# An antibody Fv against the BTB domain of human KCTD3

The binder covers a surface of short helices and loops on the BTB domain of human KCTD3 (BTB/POZ domain-containing protein KCTD3), where aromatic and aliphatic side chains lie among charged ones. All structures and binding changes described here are computed, not measured.

Target sequence: EIVQLNVGGTRFSTSRQTLMWIPDSFFSSLLSGRISTLRDETGAIFIDRDPAAFAPILNFLRTKELDLRG

Starting Fv: VH: EVKLVESGGGLVQPGGSLRLACATSGFTFDDYQMSWVRQPPGKALEWLGFIRSKALGETTEYSASVKGRFTISRDNSQSSLYLQMNTLRAEDSATYYCARGDEFAQRSAAYWGQGTLVTVSA VL: DIVMTQSPSSLAVSAGEKVTMNCKSSQSLAPKGKKISLLAWYQQKPGQSPKLLIYWDALRQSGVPDRFTGSGSGTDFALTISSVQAEDLAVYYCKQEYSAHTFGGGTKLEIK

Predicted structure:
Amino acid sequence: EIVQLNVGGTRFSTSRQTLMWIPDSFFSSLLSGRISTLRDETGAIFIDRDPAAFAPILNFLRTKELDLRG
Amino acid sequence: EVKLVESGGGLVQPGGSLRLACATSGFTFDDYQMSWVRQPPGKALEWLGFIRSKALGETTEYSASVKGRFTISRDNSQSSLYLQMNTLRAEDSATYYCARGDEFAQRSAAYWGQGTLVTVSA
Amino acid sequence: DIVMTQSPSSLAVSAGEKVTMNCKSSQSLAPKGKKISLLAWYQQKPGQSPKLLIYWDALRQSGVPDRFTGSGSGTDFALTISSVQAEDLAVYYCKQEYSAHTFGGGTKLEIK
């Protein structure tokens, strides 16, 4: 399942599993279904944050190197 | 500016009860996991438990050392965290800290109060 | 409960030296099939509240100098300070955040 994010005007696309696999994270809260989310005109989840601060954290979650550590 | 202020510490007799409060400001309290950590004088930090954010159901988890005696609660309308301590023992004497989770890794304690001292003594 | 063992209990180094301190867990801190361990490092300077340095075993908290590096996997973790500064005098704690959180006993760092 692909999640479309709009972080301060910059688009990111990633899988729901990438966002959800760390327990009790920001993304767990965002995708919980218990809070309303803002959406832009394309339906992407709007996050009112600086995309430059957001991108390194998403990249950390995505890397195959980090996904295979364990 | 994120602020956390613990209160309610003091001297209490063994077997007694005490309620600690953590008043918070500078962030949207509902969105964060909150925790309690204590430190006996000259000793290591000891995690006591946490309570999840509103979005994750406000469920609690406790260390084995306090489970059944201590209860963590939150009042989101007052932006406040509480620790109810019952059946207190001498080994519960410590500085008690409240802490707010990191925005991204909520289980990690990113902001801490200055602590409140609890002394359990006959 | 997951037992966390830190070593050494204390050490002293000269400013500018590299320091490595270790943390071992009694079981894996990585969720099944995942590489990232739920392990954090905290710094507590004398008379102060703790400060988060590193979470998810290697990710540096905002504002933490890059001389601090977390490493390791599974059950064996290390905190490295590449060039120790005078203000790094503190006790350093690891904490597992996988289940019923547990701090290690701490490593006291002194500057000669």

Numbering is sequential along each chain, not by an antibody scheme. Binder residues are marked VH or VL, and unmarked residues belong to the target.

In the starting model, VH Arg52 and VH Arg107 form salt bridges with Asp24, and VH Glu103 forms one with Arg49. The backbones of VH Phe104 and VH Gln106 hydrogen-bond to those of Phe26 and Asp24, respectively. VL covers Trp21, Ile22, Pro23 and Phe60. Each step mutates the reference, meaning the best design so far, and is compared with it.

## VH at the Asp24 loop

Step 1. If VH p.Leu56Met is made, the binder is predicted to bind about equally well. The leucine rests against Asp24, Ser28 and Ser29, whereas methionine keeps only the serines. Elsewhere, VL Lys35 loses touch with Asp67 and Leu68. These contacts appear to matter little, and the starting design remains the reference.

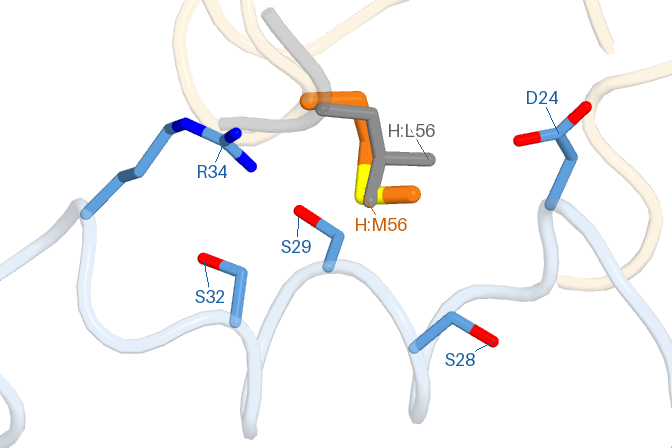
VH p.Leu56Met near Asp24, Ser28 and Ser29, with the old side chain in gray, the new one in orange and target residues in blue. In every panel, a dashed line is a polar contact in that particular model; a bond that most other predictions lack is treated as absent in the text.

Step 2. Where VH p.Gln106Leu is made, predicted affinity slips. The glutamine lies against Asp24 and bonds to it through the backbone. Leucine could in principle keep that bond, but a nonpolar side chain may suit this polar loop poorly. The variant cannot be placed reliably, so the explanation is tentative. The mutation is dropped.

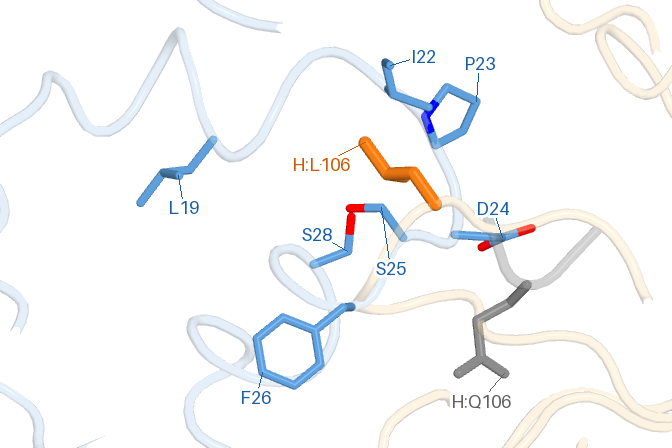
VH p.Gln106Leu, laid onto the earlier design's pose, near Pro23, Asp24 and Ser25.

Step 3. VH p.Arg107Lys yields a looser binder in the model and is also dropped. The arginine contacts Pro23 and pairs with Asp24, while the lysine variant has no dependable pose. Since both are positive, charge alone seems insufficient. Arginine's reach and flat, hydrogen-bonding guanidinium group may be what this spot requires.

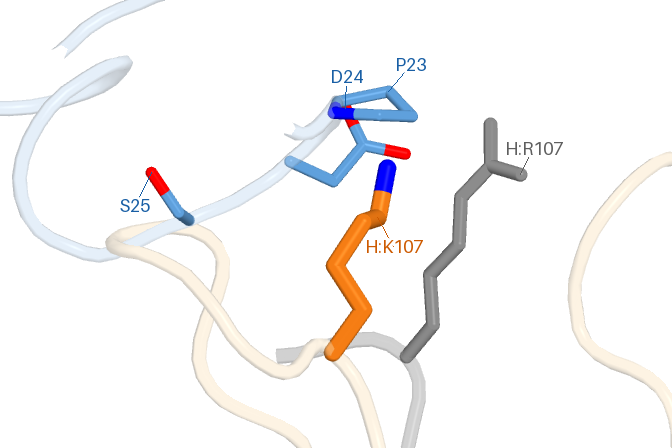
VH p.Arg107Lys, laid onto the earlier design's pose, beside Pro23, Asp24 and Ser25.

## CDR-H2, CDR-H3 and the hydrophobic surface

Step 4. If VH p.Leu56Arg + VH p.Phe104Met + VH p.Arg107Pro + VL p.Ile36Tyr is introduced, the binder is expected to bind far worse. Proline removes the salt bridge from VH 107 to Asp24 and constrains the loop. Methionine replaces a ring that touched Phe26, Phe27 and Ile57, and tyrosine adds bulk beside Trp21, Ile22 and Phe60. The pose is uncertain and no single cause can be assigned. The set is discarded.

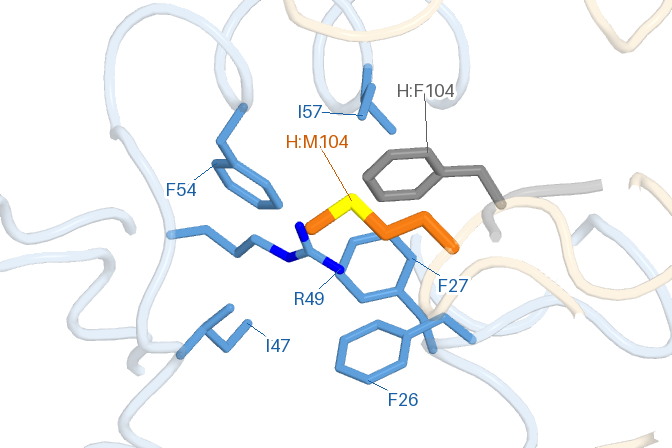
VH p.Phe104Met among Phe26, Phe27, Phe54 and Ile57.

Step 5. With VH p.Lys54Asn, computed affinity is essentially preserved. Neither side chain holds a lasting contact with the target, which plausibly explains the indifference. VL Lys35 loses its contact with Leu68, and the reference stays the same.

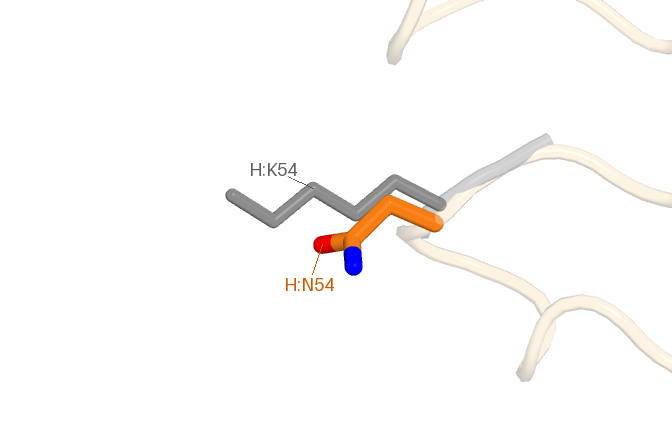
VH p.Lys54Asn, with no target residue close enough to be drawn.

Step 6. VH p.Ser53Lys + VH p.Phe104Thr + VL p.Ile36Leu + VL p.Leu59Ile gives a looser predicted binder. A long cation replaces a serine that grazed Ser29, VH 104 loses its ring, and both aliphatic residues against Phe60 change shape. No reliable complex emerges to separate these effects, and none of the mutations is kept.

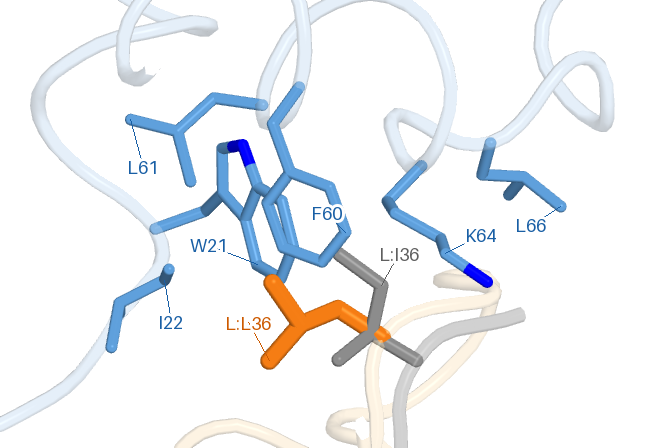
VL p.Ile36Leu near Trp21, Ile22, Phe60 and Lys64.

## CDR-H3 between Phe26 and Arg49

Step 7. If VH p.Leu56Gly + VH p.Phe104Asn + VL p.Ile36Leu is made, modelled binding is about as good as before. Glycine gives up the leucine's contacts and only brushes Arg34. Asparagine loses the aromatic packing but keeps the backbone bond to Phe26 and adds a hydrogen bond to Arg49. VL Leu36 retains the isoleucine's partners and reaches Lys64, to which VL Lys35 now bonds backbone to backbone. Gains and losses may cancel, and the reference is unchanged.

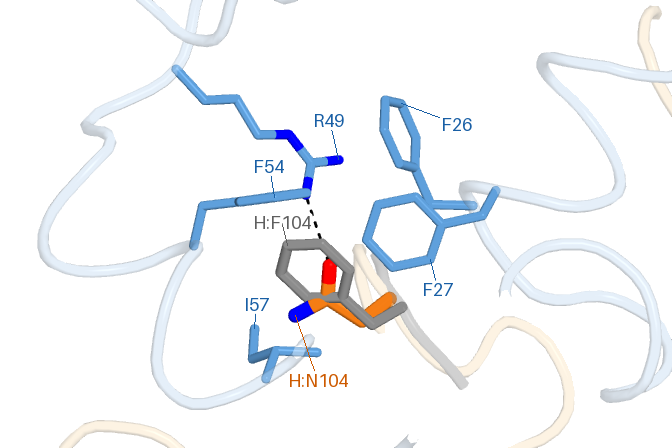
VH p.Phe104Asn near Phe26, Arg49 and Ile57.

Step 8. Under VH p.Phe104Arg + VH p.Gln106Glu + VL p.Tyr55Val + VL p.Asp57Gly, predicted affinity falls sharply. The VL residues had little or no target contact. The VH mutations would put a positive charge near Arg49 and a negative one beside Asp24. Repulsion is therefore plausible, but remains an inference without a trustworthy pose. The set is rejected.

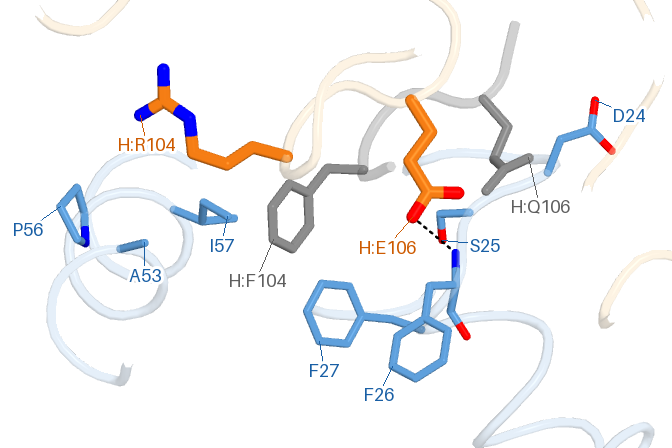
VH p.Phe104Arg + VH p.Gln106Glu near Asp24, Phe26 and Ile57.

Step 9. VH p.Gln33Ile + VH p.Phe104Tyr + VL p.Leu59Phe yields a binder computed to be roughly equivalent to the reference. Isoleucine settles against Asp24, which the glutamine only skimmed. Tyrosine keeps the phenylalanine's contacts and adds Phe54, while VL Phe59 extends from Phe60 to Pro56 and Ile57. VL Lys35 loses Asp67 and Leu68. The larger rings fit, but the set brings no net benefit and is not adopted.

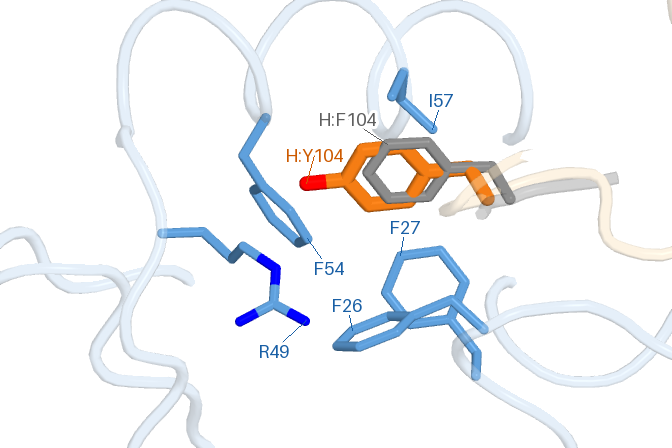
VH p.Phe104Tyr among Phe26, Phe27, Phe54 and Ile57.

Step 10. If VH p.Phe104Asn is made alone, the binder is expected to bind about equally well, so the reference stands. As in step 7, the backbone bond to Phe26 survives and a hydrogen bond to Arg49 replaces the ring's packing. VH Glu103 also draws against Arg49, and VL Trp56 reaches Ser25. An aromatic side chain thus seems dispensable here when polar contacts compensate.

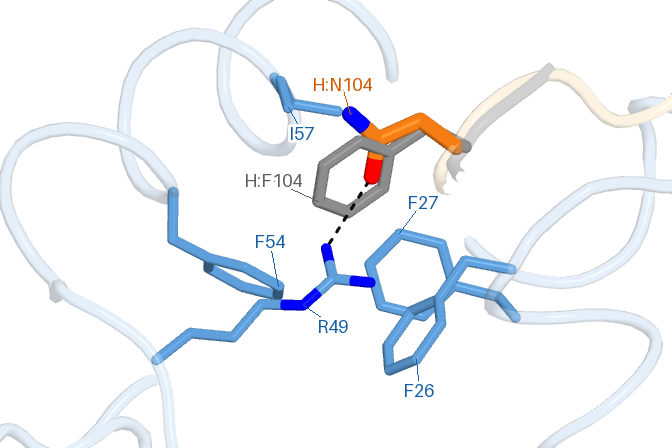
VH p.Phe104Asn, as a single mutation, near Phe26, Phe27 and Arg49.

Step 11. Where VH p.Leu56Asp + VH p.Phe104Asp + VH p.Gln106Lys is made, modelled affinity declines. VH Asp56 bonds to Ser29 and pairs with Arg34, but sits close to the like-charged Asp24. VH Asp104 pairs with Arg49, and VH Lys106 touches Ser25. However, the backbone bonds to Phe26 and Asp24 disappear, and VH Arg52 and VH Arg107 lose packing against Asp24 and Pro23, respectively. The new salt bridges apparently cannot offset the disturbed loop, and the set is dropped.

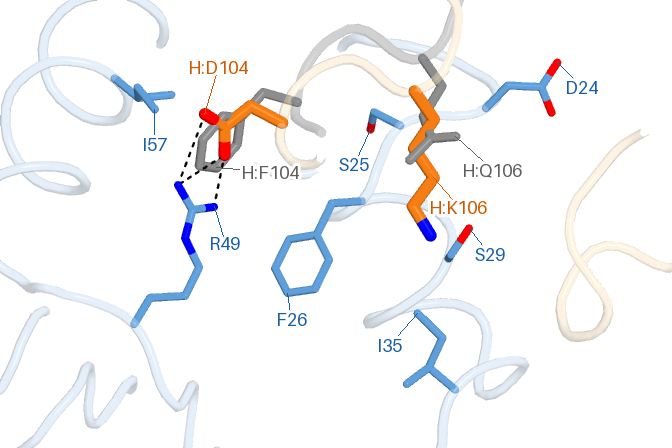
VH p.Phe104Asp + VH p.Gln106Lys near Asp24, Ser25, Phe26 and Arg49.

## Around Trp21 and Pro23

Step 12. VH p.Gly57Gln + VH p.Arg107Asn + VL p.Leu38Phe + VL p.Asp57Ser produces a weaker predicted binder and is not kept. Both position 57 residues had at most marginal contact. Asparagine cannot replace the arginine's salt bridge to Asp24, and phenylalanine may crowd Pro23, where the leucine rested. Losing the arginine is a likely contributor given step 3, although the pose is unresolved.

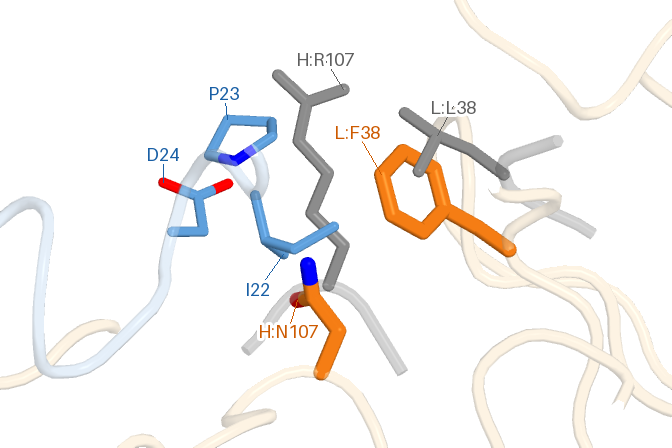
VH p.Arg107Asn + VL p.Leu38Phe beside Ile22, Pro23 and Asp24.

Step 13. If VL p.Ile36Ala is made, the binder is predicted to bind better. Alanine gives up Ile22, keeps Trp21 and Phe60, and gains Lys64. VL Lys35 forms a backbone hydrogen bond with Lys64, VL Lys34 reaches Glu65, and VH Gln106 bonds to Ser29. The small side chain may let CDR-L1 seat more closely. The Lys64 bond is probably not the whole explanation, since it also appears with leucine in step 7 without a net gain. This variant becomes the reference.

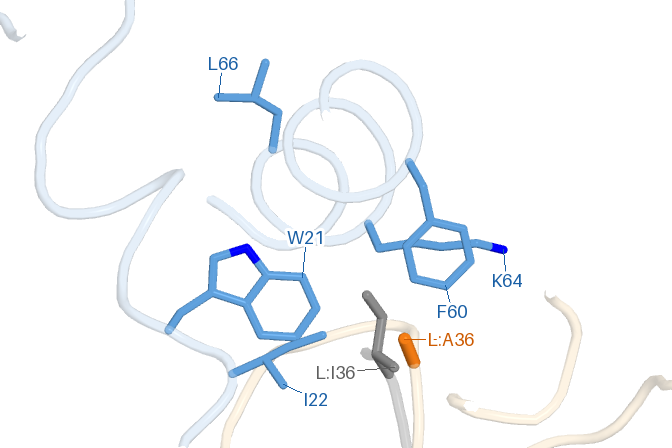
VL p.Ile36Ala near Trp21, Ile22, Phe60 and Lys64.

Step 14. With VH p.Lys54Ala + VL p.Ala36Ile + VL p.Ala58Ser, computed affinity slips. VH 54 loses a faint contact with Arg34, and VL 58 still only grazes Phe60. The restored isoleucine regains Ile22 but loses Trp21. The contacts of VL Lys34 with Glu65, VH Gln106 with Ser29 and VH Leu56 with Ser28 vanish too. This fits a preference for alanine at VL 36, though the other mutations may contribute. The reference keeps its alanine.

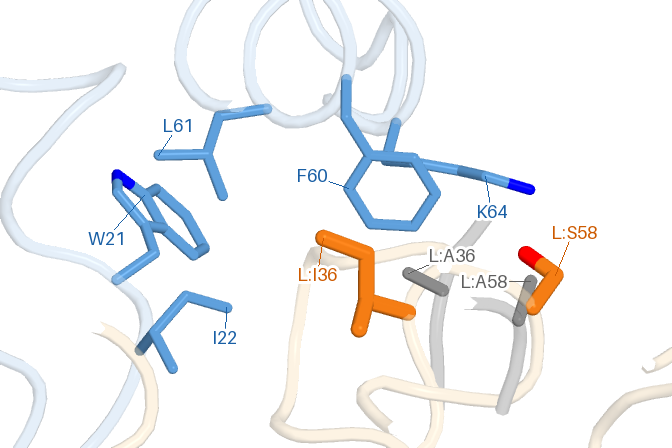
VL p.Ala36Ile + VL p.Ala58Ser near Trp21, Ile22, Phe60 and Lys64.

Step 15. VH p.Arg107Trp + VL p.Lys35Ser + VL p.Leu38Ile yields a much looser binder in the model. The set removes the arginine's salt bridge to Asp24 and one that the lysine makes with Asp67 in the reference. It also reshapes the side chain against Pro23. These losses could add up, but the variant cannot be positioned with confidence. It is discarded.

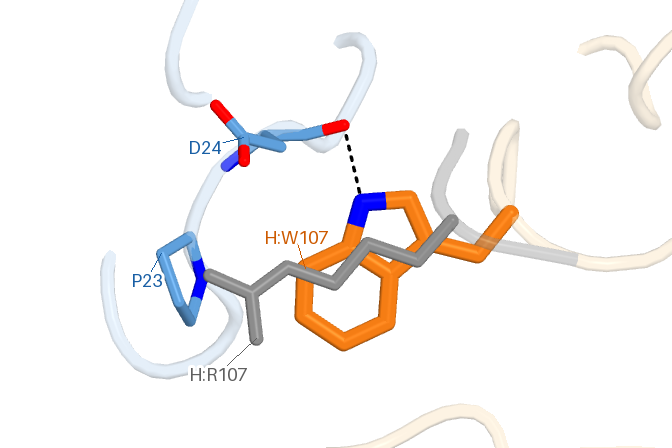
VH p.Arg107Trp beside Pro23 and Asp24.

## The Ser29 and Lys64 edges and the nearby loops

Step 16. If VH p.Phe50Tyr + VH p.Leu56Asn + VL p.Leu59Glu is introduced, the binder is expected to bind far worse. Tyrosine adds a hydroxyl to a ring that skimmed Asp24, and asparagine replaces the leucine over Ser28 and Ser29. Glutamate puts a charge where a leucine covered Phe60, which could be costly to bury. With no dependable pose the cause stays open, and the set is rejected.

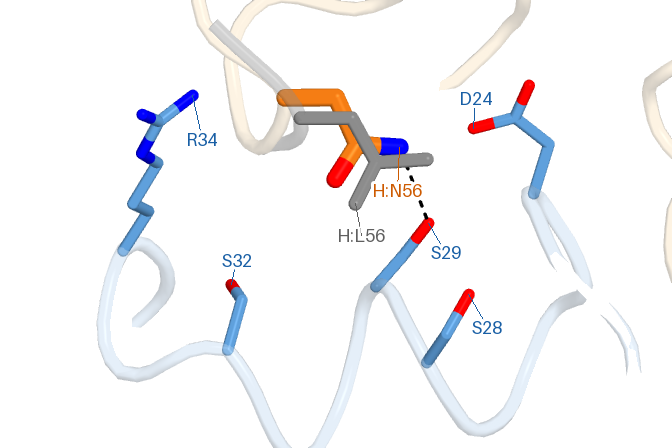
VH p.Leu56Asn near Asp24, Ser28 and Ser29.

Step 17. Where VH p.Ser53Asn + VH p.Leu56Met + VL p.Ala58Asp is made, predicted affinity climbs. Asparagine turns a glancing contact with Ser29 into a hydrogen bond, while VH Gln106 loses its own bond to that residue. Aspartate forms a salt bridge with Lys64, where alanine had only brushed Phe60. Methionine keeps just Ser28. Because it was neutral in step 1, the polar mutations are the likelier source of the gain, though neither is tested alone. All three enter the reference.

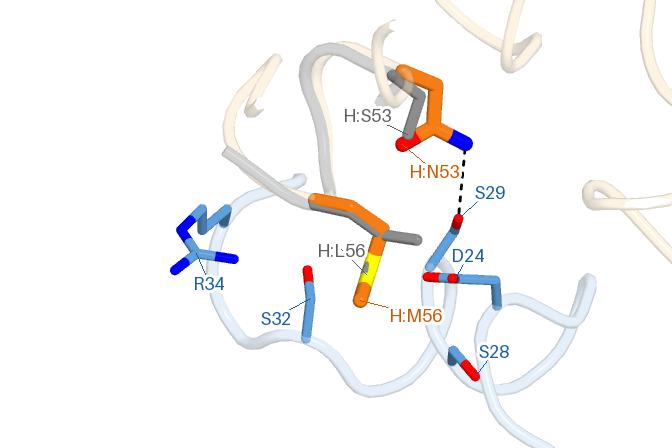
VH p.Leu56Met + VH p.Ser53Asn near Ser28, Ser29 and Arg34.

Step 18. VH p.Gln33Leu + VH p.Ala105Ser + VL p.Pro31Val + VL p.Lys32Gly yields a tighter predicted binder and is carried forward. Valine keeps the proline's contact with Trp21 and adds Pro23. VH 33 loses its slight touch on Asp24, VH 105 remains marginal there, and VL 32 has no steady contact either way. Added nonpolar packing or a more adaptable CDR-L1 may help, but the contacts explain the gain only in part.

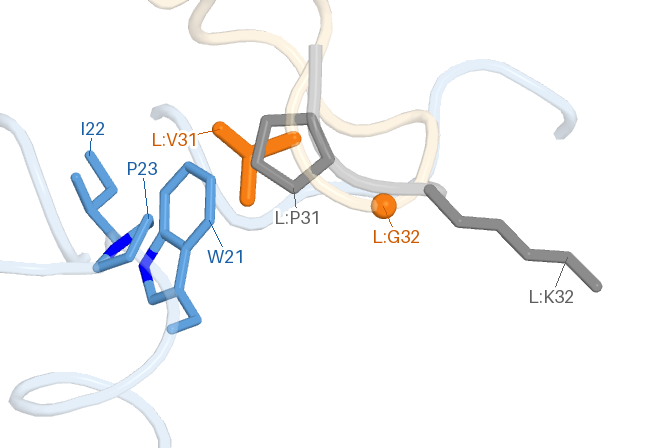
VL p.Pro31Val + VL p.Lys32Gly near Trp21, Ile22 and Pro23.

## The assembled interface

The best design is that of step 18, which combines the mutations of steps 13, 17 and 18. It is predicted to bind far better than the starting Fv, and its interface is modelled with confidence.

Final Fv: VH: EVKLVESGGGLVQPGGSLRLACATSGFTFDDYLMSWVRQPPGKALEWLGFIRNKAMGETTEYSASVKGRFTISRDNSQSSLYLQMNTLRAEDSATYYCARGDEFSQRSAAYWGQGTLVTVSA VL: DIVMTQSPSSLAVSAGEKVTMNCKSSQSLAVGGKKASLLAWYQQKPGQSPKLLIYWDDLRQSGVPDRFTGSGSGTDFALTISSVQAEDLAVYYCKQEYSAHTFGGGTKLEIK

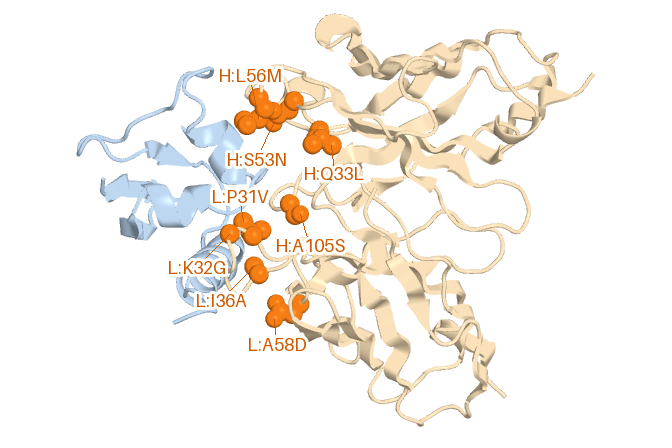
The final complex, with the target in pale blue, the binder in pale orange and side chains that differ from the start as orange spheres.

At the centre, the predictions favor holding Asp24 between VH Arg52 and VH Arg107, with CDR-H3 bonded backbone to backbone to Asp24 and Phe26. Every variant that replaces VH Arg107 or VH Gln106 fares worse, so arginine and glutamine are the preferred side chains there. VH 104 accepts an aromatic ring against Phe54 and Ile57, or an asparagine that bonds to Arg49, the partner of VH Glu103.

Over Trp21, Pro23 and Phe60, the predictions favor nonpolar side chains: a small alanine at VL 36, supported by VL Val31, VL Leu38, VL Trp56 and VL Leu59. At the edges they favor matched polar partners, with VH Asn53 at Ser29, VL Asp58 at Lys64 and VL Lys34 at Glu65. VH 54 and VH 56 tolerate some variation.

Although the evidence comes from combined mutations, the predictions argue against acidic side chains beside Asp24, charged ones at VH 104 or VL 59, and new salt bridges gained at the expense of the CDR-H3 backbone bonds.